Reading the interface of a minibinder against a Sulfolobaceae ferredoxin

The surface this binder covers combines loops bearing histidine, glutamine and lysine with the nonpolar side chains of nearby strands and a short helix. It belongs to the ferredoxin subunit of nitrite reductase and ring-hydroxylating dioxygenase from Sulfolobaceae. The binder is a small helical protein of 65 residues.

Target sequence: MPWYKRIINQIITADQLFHFYIPVSGLKSVIVDRPEMRVGEKKKVLIGDKEILLFYLGGDRYLAFDSKCPHLGCDLSKVGVLIREELVCQCHFSHFSVVDGRPIKGASKRPIRVYPVKVEGGKLILG

Starting binder: PSEDDDLEASDEQWRERRDAMQSVLGVPLALSAEEFRRNMLVSPEHRRQPREDYPEVREFFERNR

Every structure and every shift in binding described here comes from computation, with no experiment to confirm it. Each round mutates the reference, meaning the best design so far, and is judged against it.

Round 1. V27, in the loop after the binder's second helix, rests against target I83. Is V27G a help, a hindrance or neither for binding?

Prediction: A hindrance. No reliable bound structure emerges, and V27 stays. Glycine removes the nonpolar side chain and makes the loop more flexible, either of which could explain the loss.

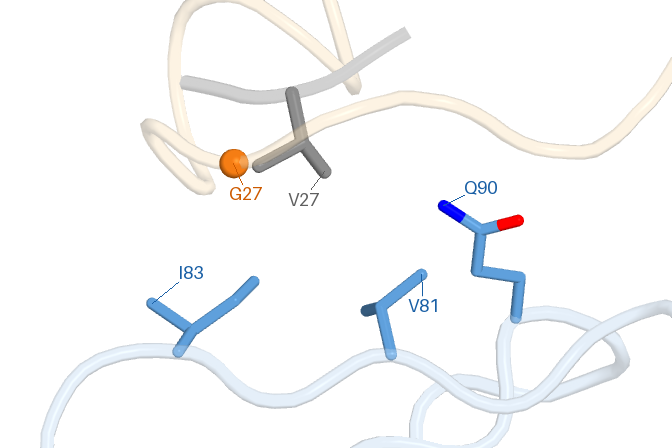
V27G is shown near target V81, I83 and Q90, with the old side chain gray, the new one orange and the target's residues blue. Each close-up shows one of several predicted models, with close polar atoms joined by dashes; a bond that most other predictions lack is treated as absent in the text.

Round 2. In the same loop, binder L29 lies against target Q90. Does L29V damage binding?

Prediction: It does; binding suffers, and the model cannot place the binder with confidence. Valine is still nonpolar, but it is shorter and branches right beside the backbone, which may suit this loop poorly. L29 stays.

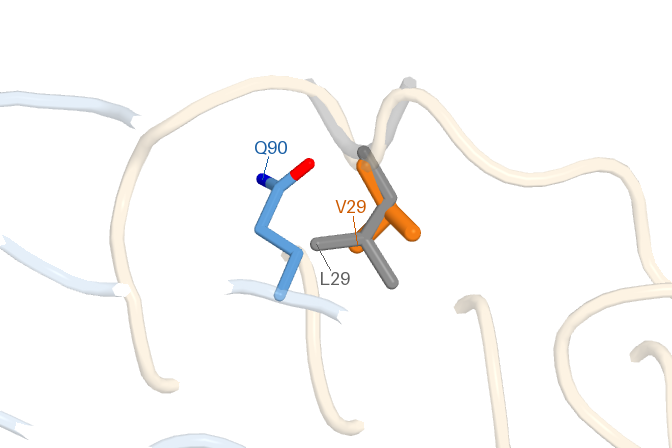
L29V is shown beside target Q90.

Round 3. L29N puts a polar side chain in place of that leucine against target Q90. Does it raise binding?

Prediction: It doesn't; binding is roughly flat, and the reference stands. N29 only grazes Q90, while binder P50 gains contact with target F93. Asparagine branches at the same carbon as leucine, so its doing better than valine suggests that shape matters more here than hydrophobicity.

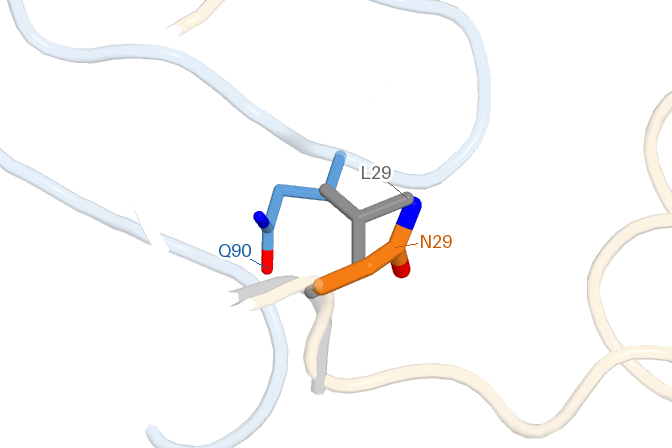
L29N is shown beside target Q90, with the old binder superimposed on the new pose.

Round 4. Binder S43, in the loop between the third and fourth helices, has no lasting contact with the target. What is your verdict on S43D?

Prediction: A help, and S43D joins the reference. D43 just reaches target H71, although the backbone of binder P28 loses its hydrogen bond to target Q90. A carboxylate is a plausible partner for histidine, but so light a contact does not fully explain the gain.

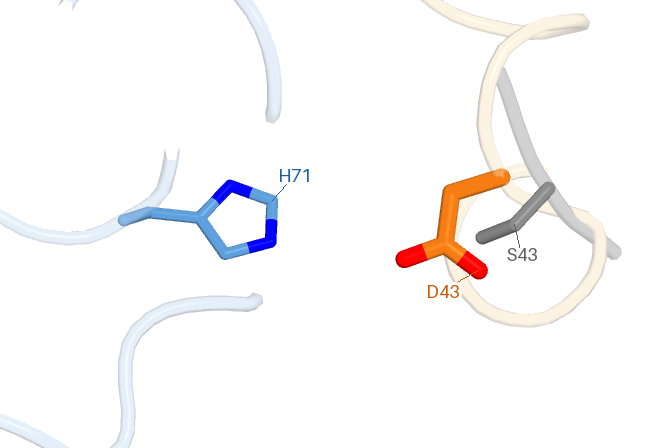
S43D is shown near target H71, with the old binder superimposed on the new pose.

Round 5. P50, in the binder's fourth helix, only brushes target F93. Is P50M harmful to binding?

Prediction: It isn't; binding improves, and P50M is carried forward. M50 settles against F93. Methionine's long, flexible side chain probably covers the aromatic ring better than proline can, and it also restores a backbone NH to the helix.

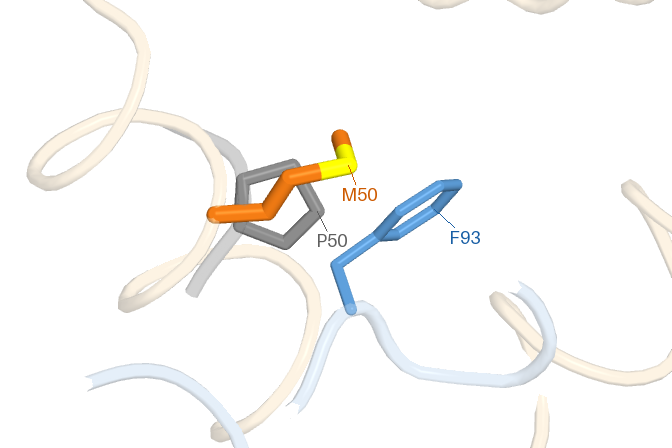
P50M is shown beside target F93.

Round 6. N39, in the binder's third helix, contacts target C91 and H92, and its backbone forms a hydrogen bond with H92. Does N39L strengthen binding?

Prediction: It doesn't; it lowers it sharply, leaving no trustworthy model of the complex. Leucine could in principle make the same backbone bond, so the likelier problem is a bulkier, nonpolar side chain in a close, polar setting. N39 stays.

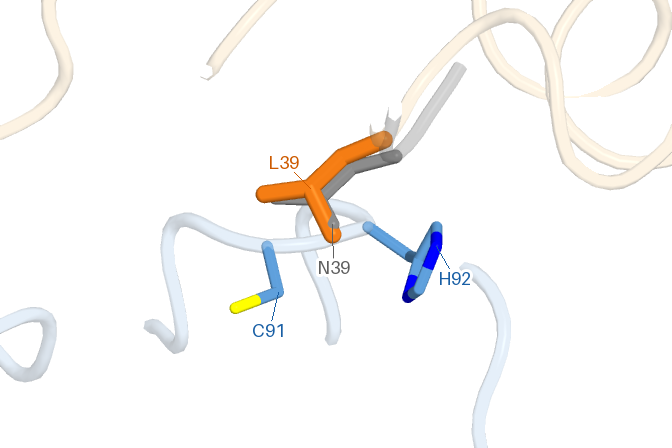
N39L is shown beside target C91 and H92.

Round 7. Q49, in the binder's fourth helix, touches target G106. Would you call Q49Y a help, a hindrance or neither?

Prediction: A hindrance, so Q49 remains for now. Y49 contacts target G106 and A107 and hydrogen-bonds to the backbone of H92. Elsewhere, binder L31 loses target V79, and binder N39 trades its backbone bond with H92 for a bond to the backbone of C91. In this design, accommodating the ring may cost more than its new contacts return.

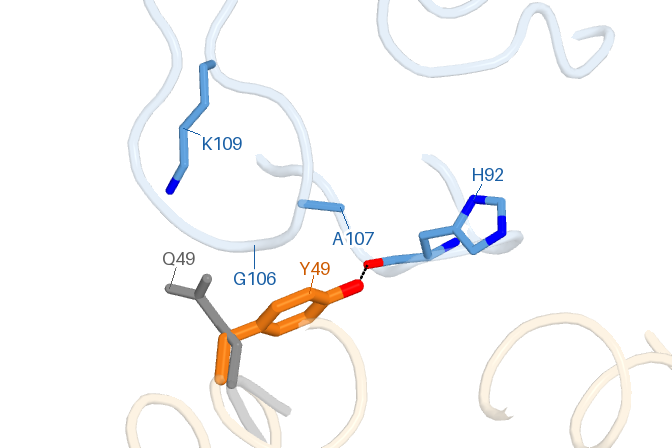
Q49Y is shown among target H92, G106, A107 and K109.

Round 8. Y54, in the loop after the binder's fourth helix, sits against target F93 and K105 and hydrogen-bonds to H95. Does Y54F weaken binding?

Prediction: It doesn't; binding is about stable, and the reference is unchanged. F54 gives up the hydrogen bond but lies against F93, H95 and K105, while binder Q49 loses touch with target G106. The hydroxyl appears to be dispensable.

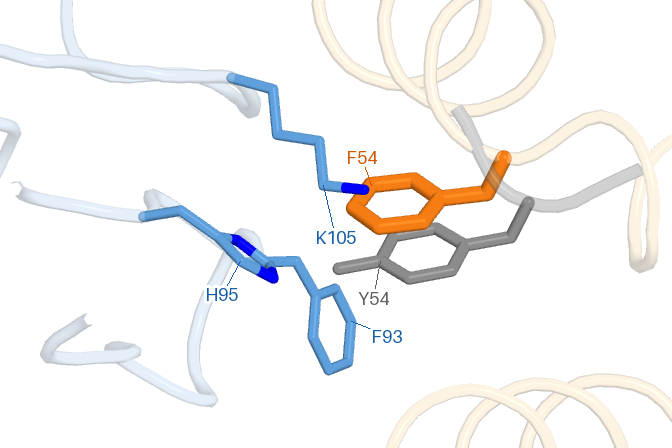
Y54F is shown among target F93, H95 and K105.

Round 9. Binder loop residue L31 leans on target V79 and Q90, while binder Y54 meets F93, H95 and K105. Do L31Y and Y54A together raise binding?

Prediction: They don't; they lower it greatly, and no dependable bound structure is found. Tyrosine may crowd the first site, and alanine removes the ring from the second, but this pair cannot show how much each contributes. Neither is kept.

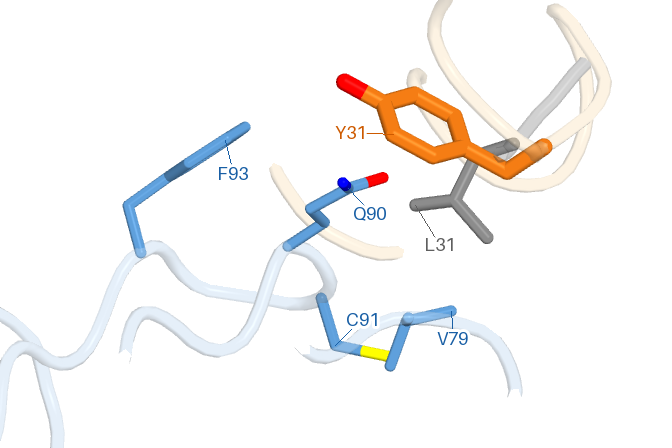
L31Y is shown near target V79, Q90, C91 and F93, with the variant superimposed on the earlier design's pose.

Round 10. Y54L replaces the binder's tyrosine beside target F93, H95 and K105 with an aliphatic side chain. Does it help, hinder or do neither?

Prediction: It hinders severely, and the binder's placement becomes uncertain. Y54 stays. Since phenylalanine is tolerated and leucine is not, the site probably needs a flat aromatic ring, with hydrophobicity alone falling short.

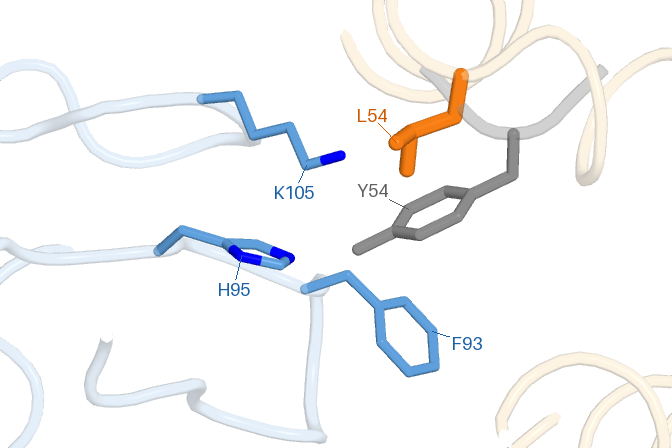
Y54L is shown near target F93, H95 and K105, with the variant superimposed on the earlier design's pose.

Round 11. Binder A9, in a loop near the N terminus, makes no consistent target contact, and binder Q49 touches target G106. Do A9L and Q49Y together damage binding?

Prediction: They don't; binding improves, and both enter the reference. L9 remains clear of the target, while Y49 lies against H92, G106 and A107. Binder D43 gains a hydrogen bond to target H71 as binder H46 loses its hold on that residue, and binder Y54 gains one to the backbone of target F93. Binder R48 also comes close to target K109, an unfavorable pairing of positive charges.

Q49Y alone fares worse on the same reference, so A9L evidently matters in this combination. The contacts do not explain how, and A9L is not tested by itself.

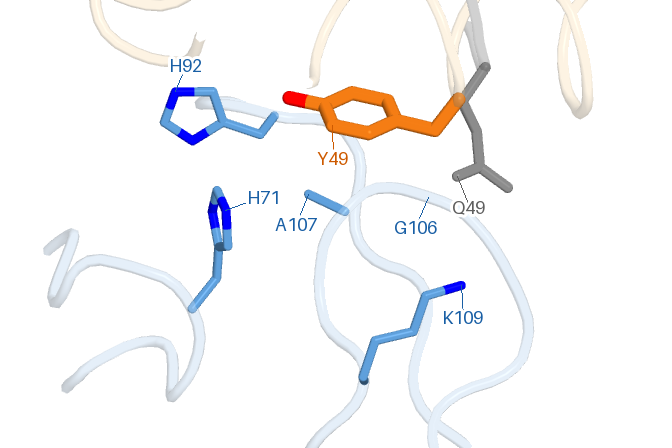
Q49Y is shown among target H71, H92, G106, A107 and K109.

Round 12. Binder L29 now touches target F93 as well as Q90. Does L29Y improve binding?

Prediction: It doesn't; it lowers it, and L29 stays. Y29 keeps both contacts and adds a hydrogen bond to the backbone of Q90, and the backbone of binder P28 regains its bond to Q90. These gains do not account for the decline. Together with the valine and asparagine results, it suggests a preference for a side chain of roughly leucine's size and shape.

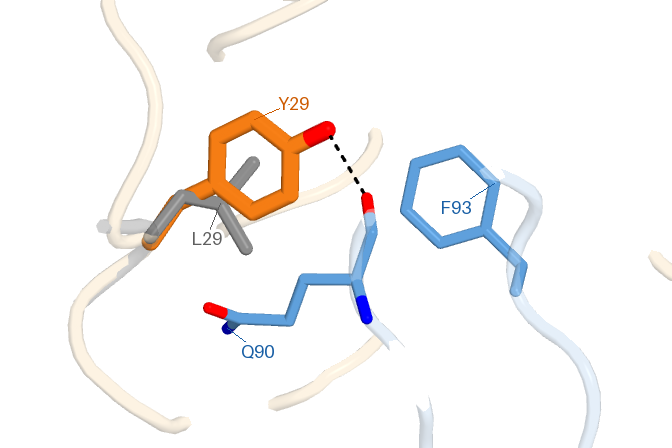
L29Y is shown beside target Q90 and F93.

Round 13. L25, in the binder's second helix, nestles against target I83 and F93. How would you judge L25A: help, hindrance or neither?

Prediction: A major hindrance, with no convincing bound arrangement. Alanine is probably too short to span the two nonpolar residues, which would leave a gap in the interface. L25 stays.

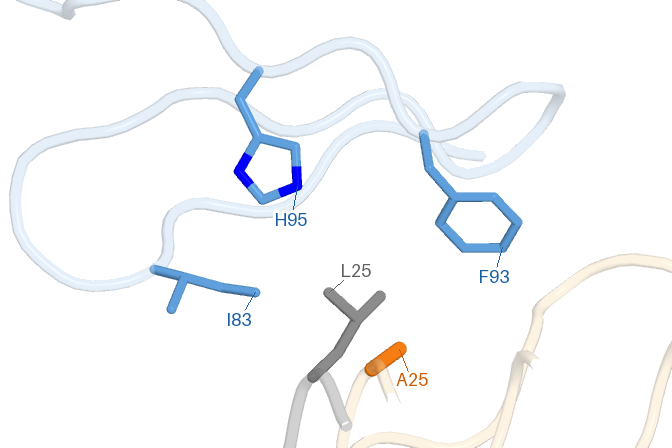
L25A is shown near target I83, F93 and H95.

Round 14. In the current reference, binder Y54 contacts target F93 and K105 and hydrogen-bonds to H95 and the backbone of F93. Does Y54F hurt binding in this setting?

Prediction: It doesn't; binding improves, and Y54F is adopted. F54 makes neither hydrogen bond but fits against F93, H95, K105 and G106. The same mutation is neutral before A9L and Q49Y are present, so its benefit seems to depend on that background, where the ring may sit more snugly without a hydroxyl.

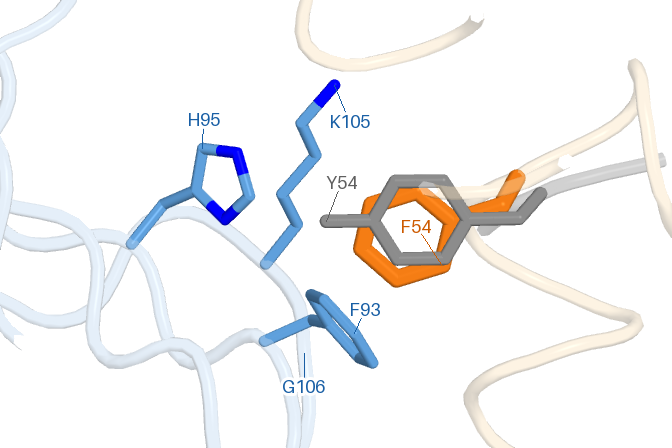
Y54F is shown among target F93, H95, K105 and G106.

Round 15. D53, in the binder's fourth helix, lies along target K105 and hydrogen-bonds to the backbone of G106. Does D53A increase binding?

Prediction: It doesn't; it lowers it steeply, and the complex can no longer be modelled reliably. Alanine removes both a hydrogen-bond acceptor and a negative charge beside lysine, which likely loosens the hold on this target loop. D53 stays.

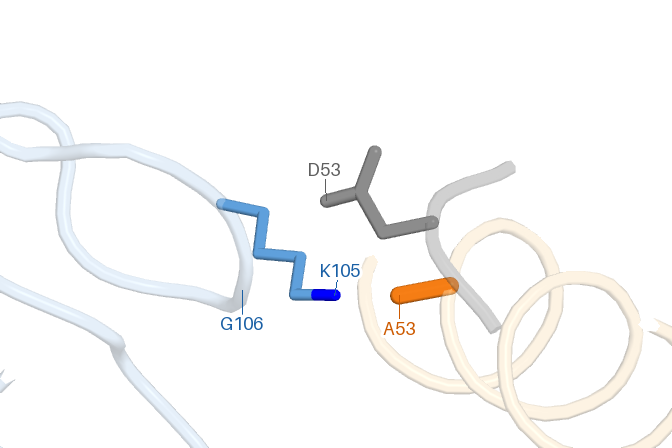
D53A is shown beside target K105 and G106.

Round 16. Binder N39 sits against target C91 and H92, with its backbone bonded to H92, while binder loop residue P55 has no regular target contact. Are N39Y and P55D together a help, a hindrance or neither?

Prediction: A serious hindrance, with no credible bound structure, and both are discarded. Crowding by tyrosine would agree with the N39L result, but losing the proline could also unsettle the loop that carries F54. The two effects cannot be separated.

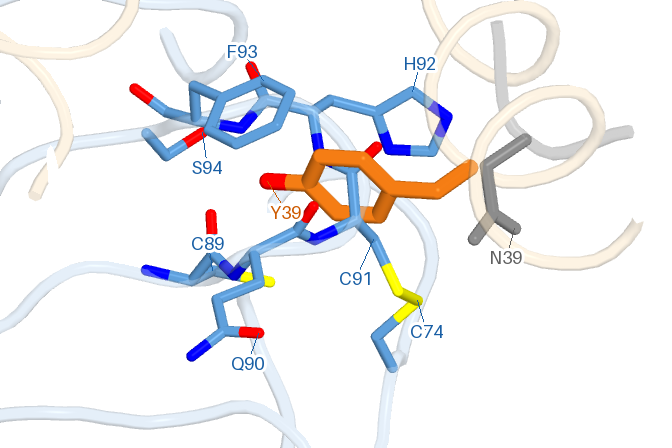
N39Y is shown near target C91, H92 and their neighbors, with the variant superimposed on the earlier design's pose.

Round 17. Binder L31 rests on target V79 and Q90. Does L31A impair binding?

Prediction: It does; binding suffers badly, and the binder has no well-defined position on the target. Alanine probably cannot fill the space that leucine occupies between these residues. L31 stays.

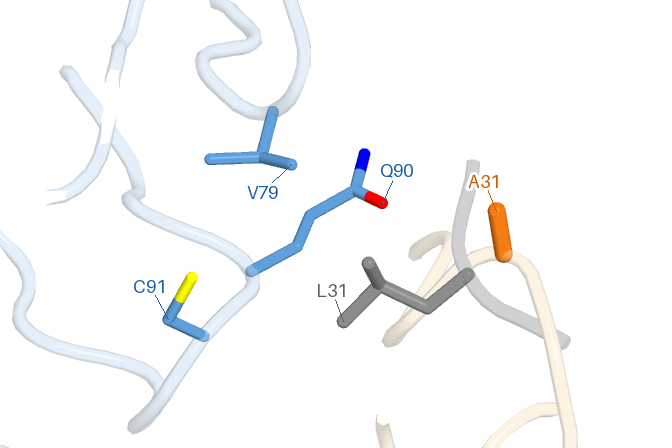
L31A is shown near target V79, Q90 and C91, with the variant superimposed on the earlier design's pose.

The best design overall is the reference from round 14, which carries A9L, S43D, Q49Y, P50M and Y54F. It is predicted to bind far better than the starting binder, and its interface is modelled with confidence.

Final binder: PSEDDDLELSDEQWRERRDAMQSVLGVPLALSAEEFRRNMLVDPEHRRYMREDFPEVREFFERNR

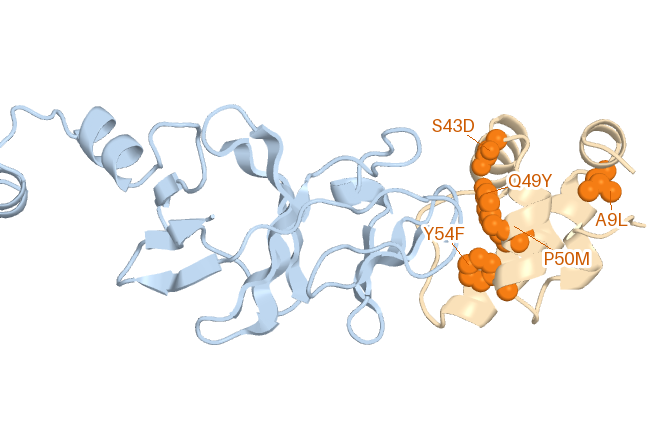
The whole final complex is shown with the target pale blue, the binder pale orange and the side chains that differ from the start as orange spheres.

The predictions favor a binder that surrounds target F93 with nonpolar side chains, supplied here by M21, L25, L29, F36, M40, M50 and F54. Methionine is preferred to proline at binder position 50, and position 54 appears to need an aromatic ring, with phenylalanine best once L9 and Y49 are present. Beside this cluster, the models favor keeping binder L25 and V27 on target I83, binder L31 on target V79 and Q90, and a leucine-shaped residue at position 29.

At the target's loops, the predictions favor compact polar partners: binder N39 at C91 and H92, D43 at H71, and D53 at K105 and G106. Binder Y49, against target H92, G106 and A107, is an advantage only when accompanied by L9.

They argue against trimming binder positions 25, 27, 31 or 53, against valine or tyrosine at 29, and against leucine at 39 or 54. They also caution against choosing a mutation just because it adds hydrogen bonds, since on this surface a good fit appears to count for more.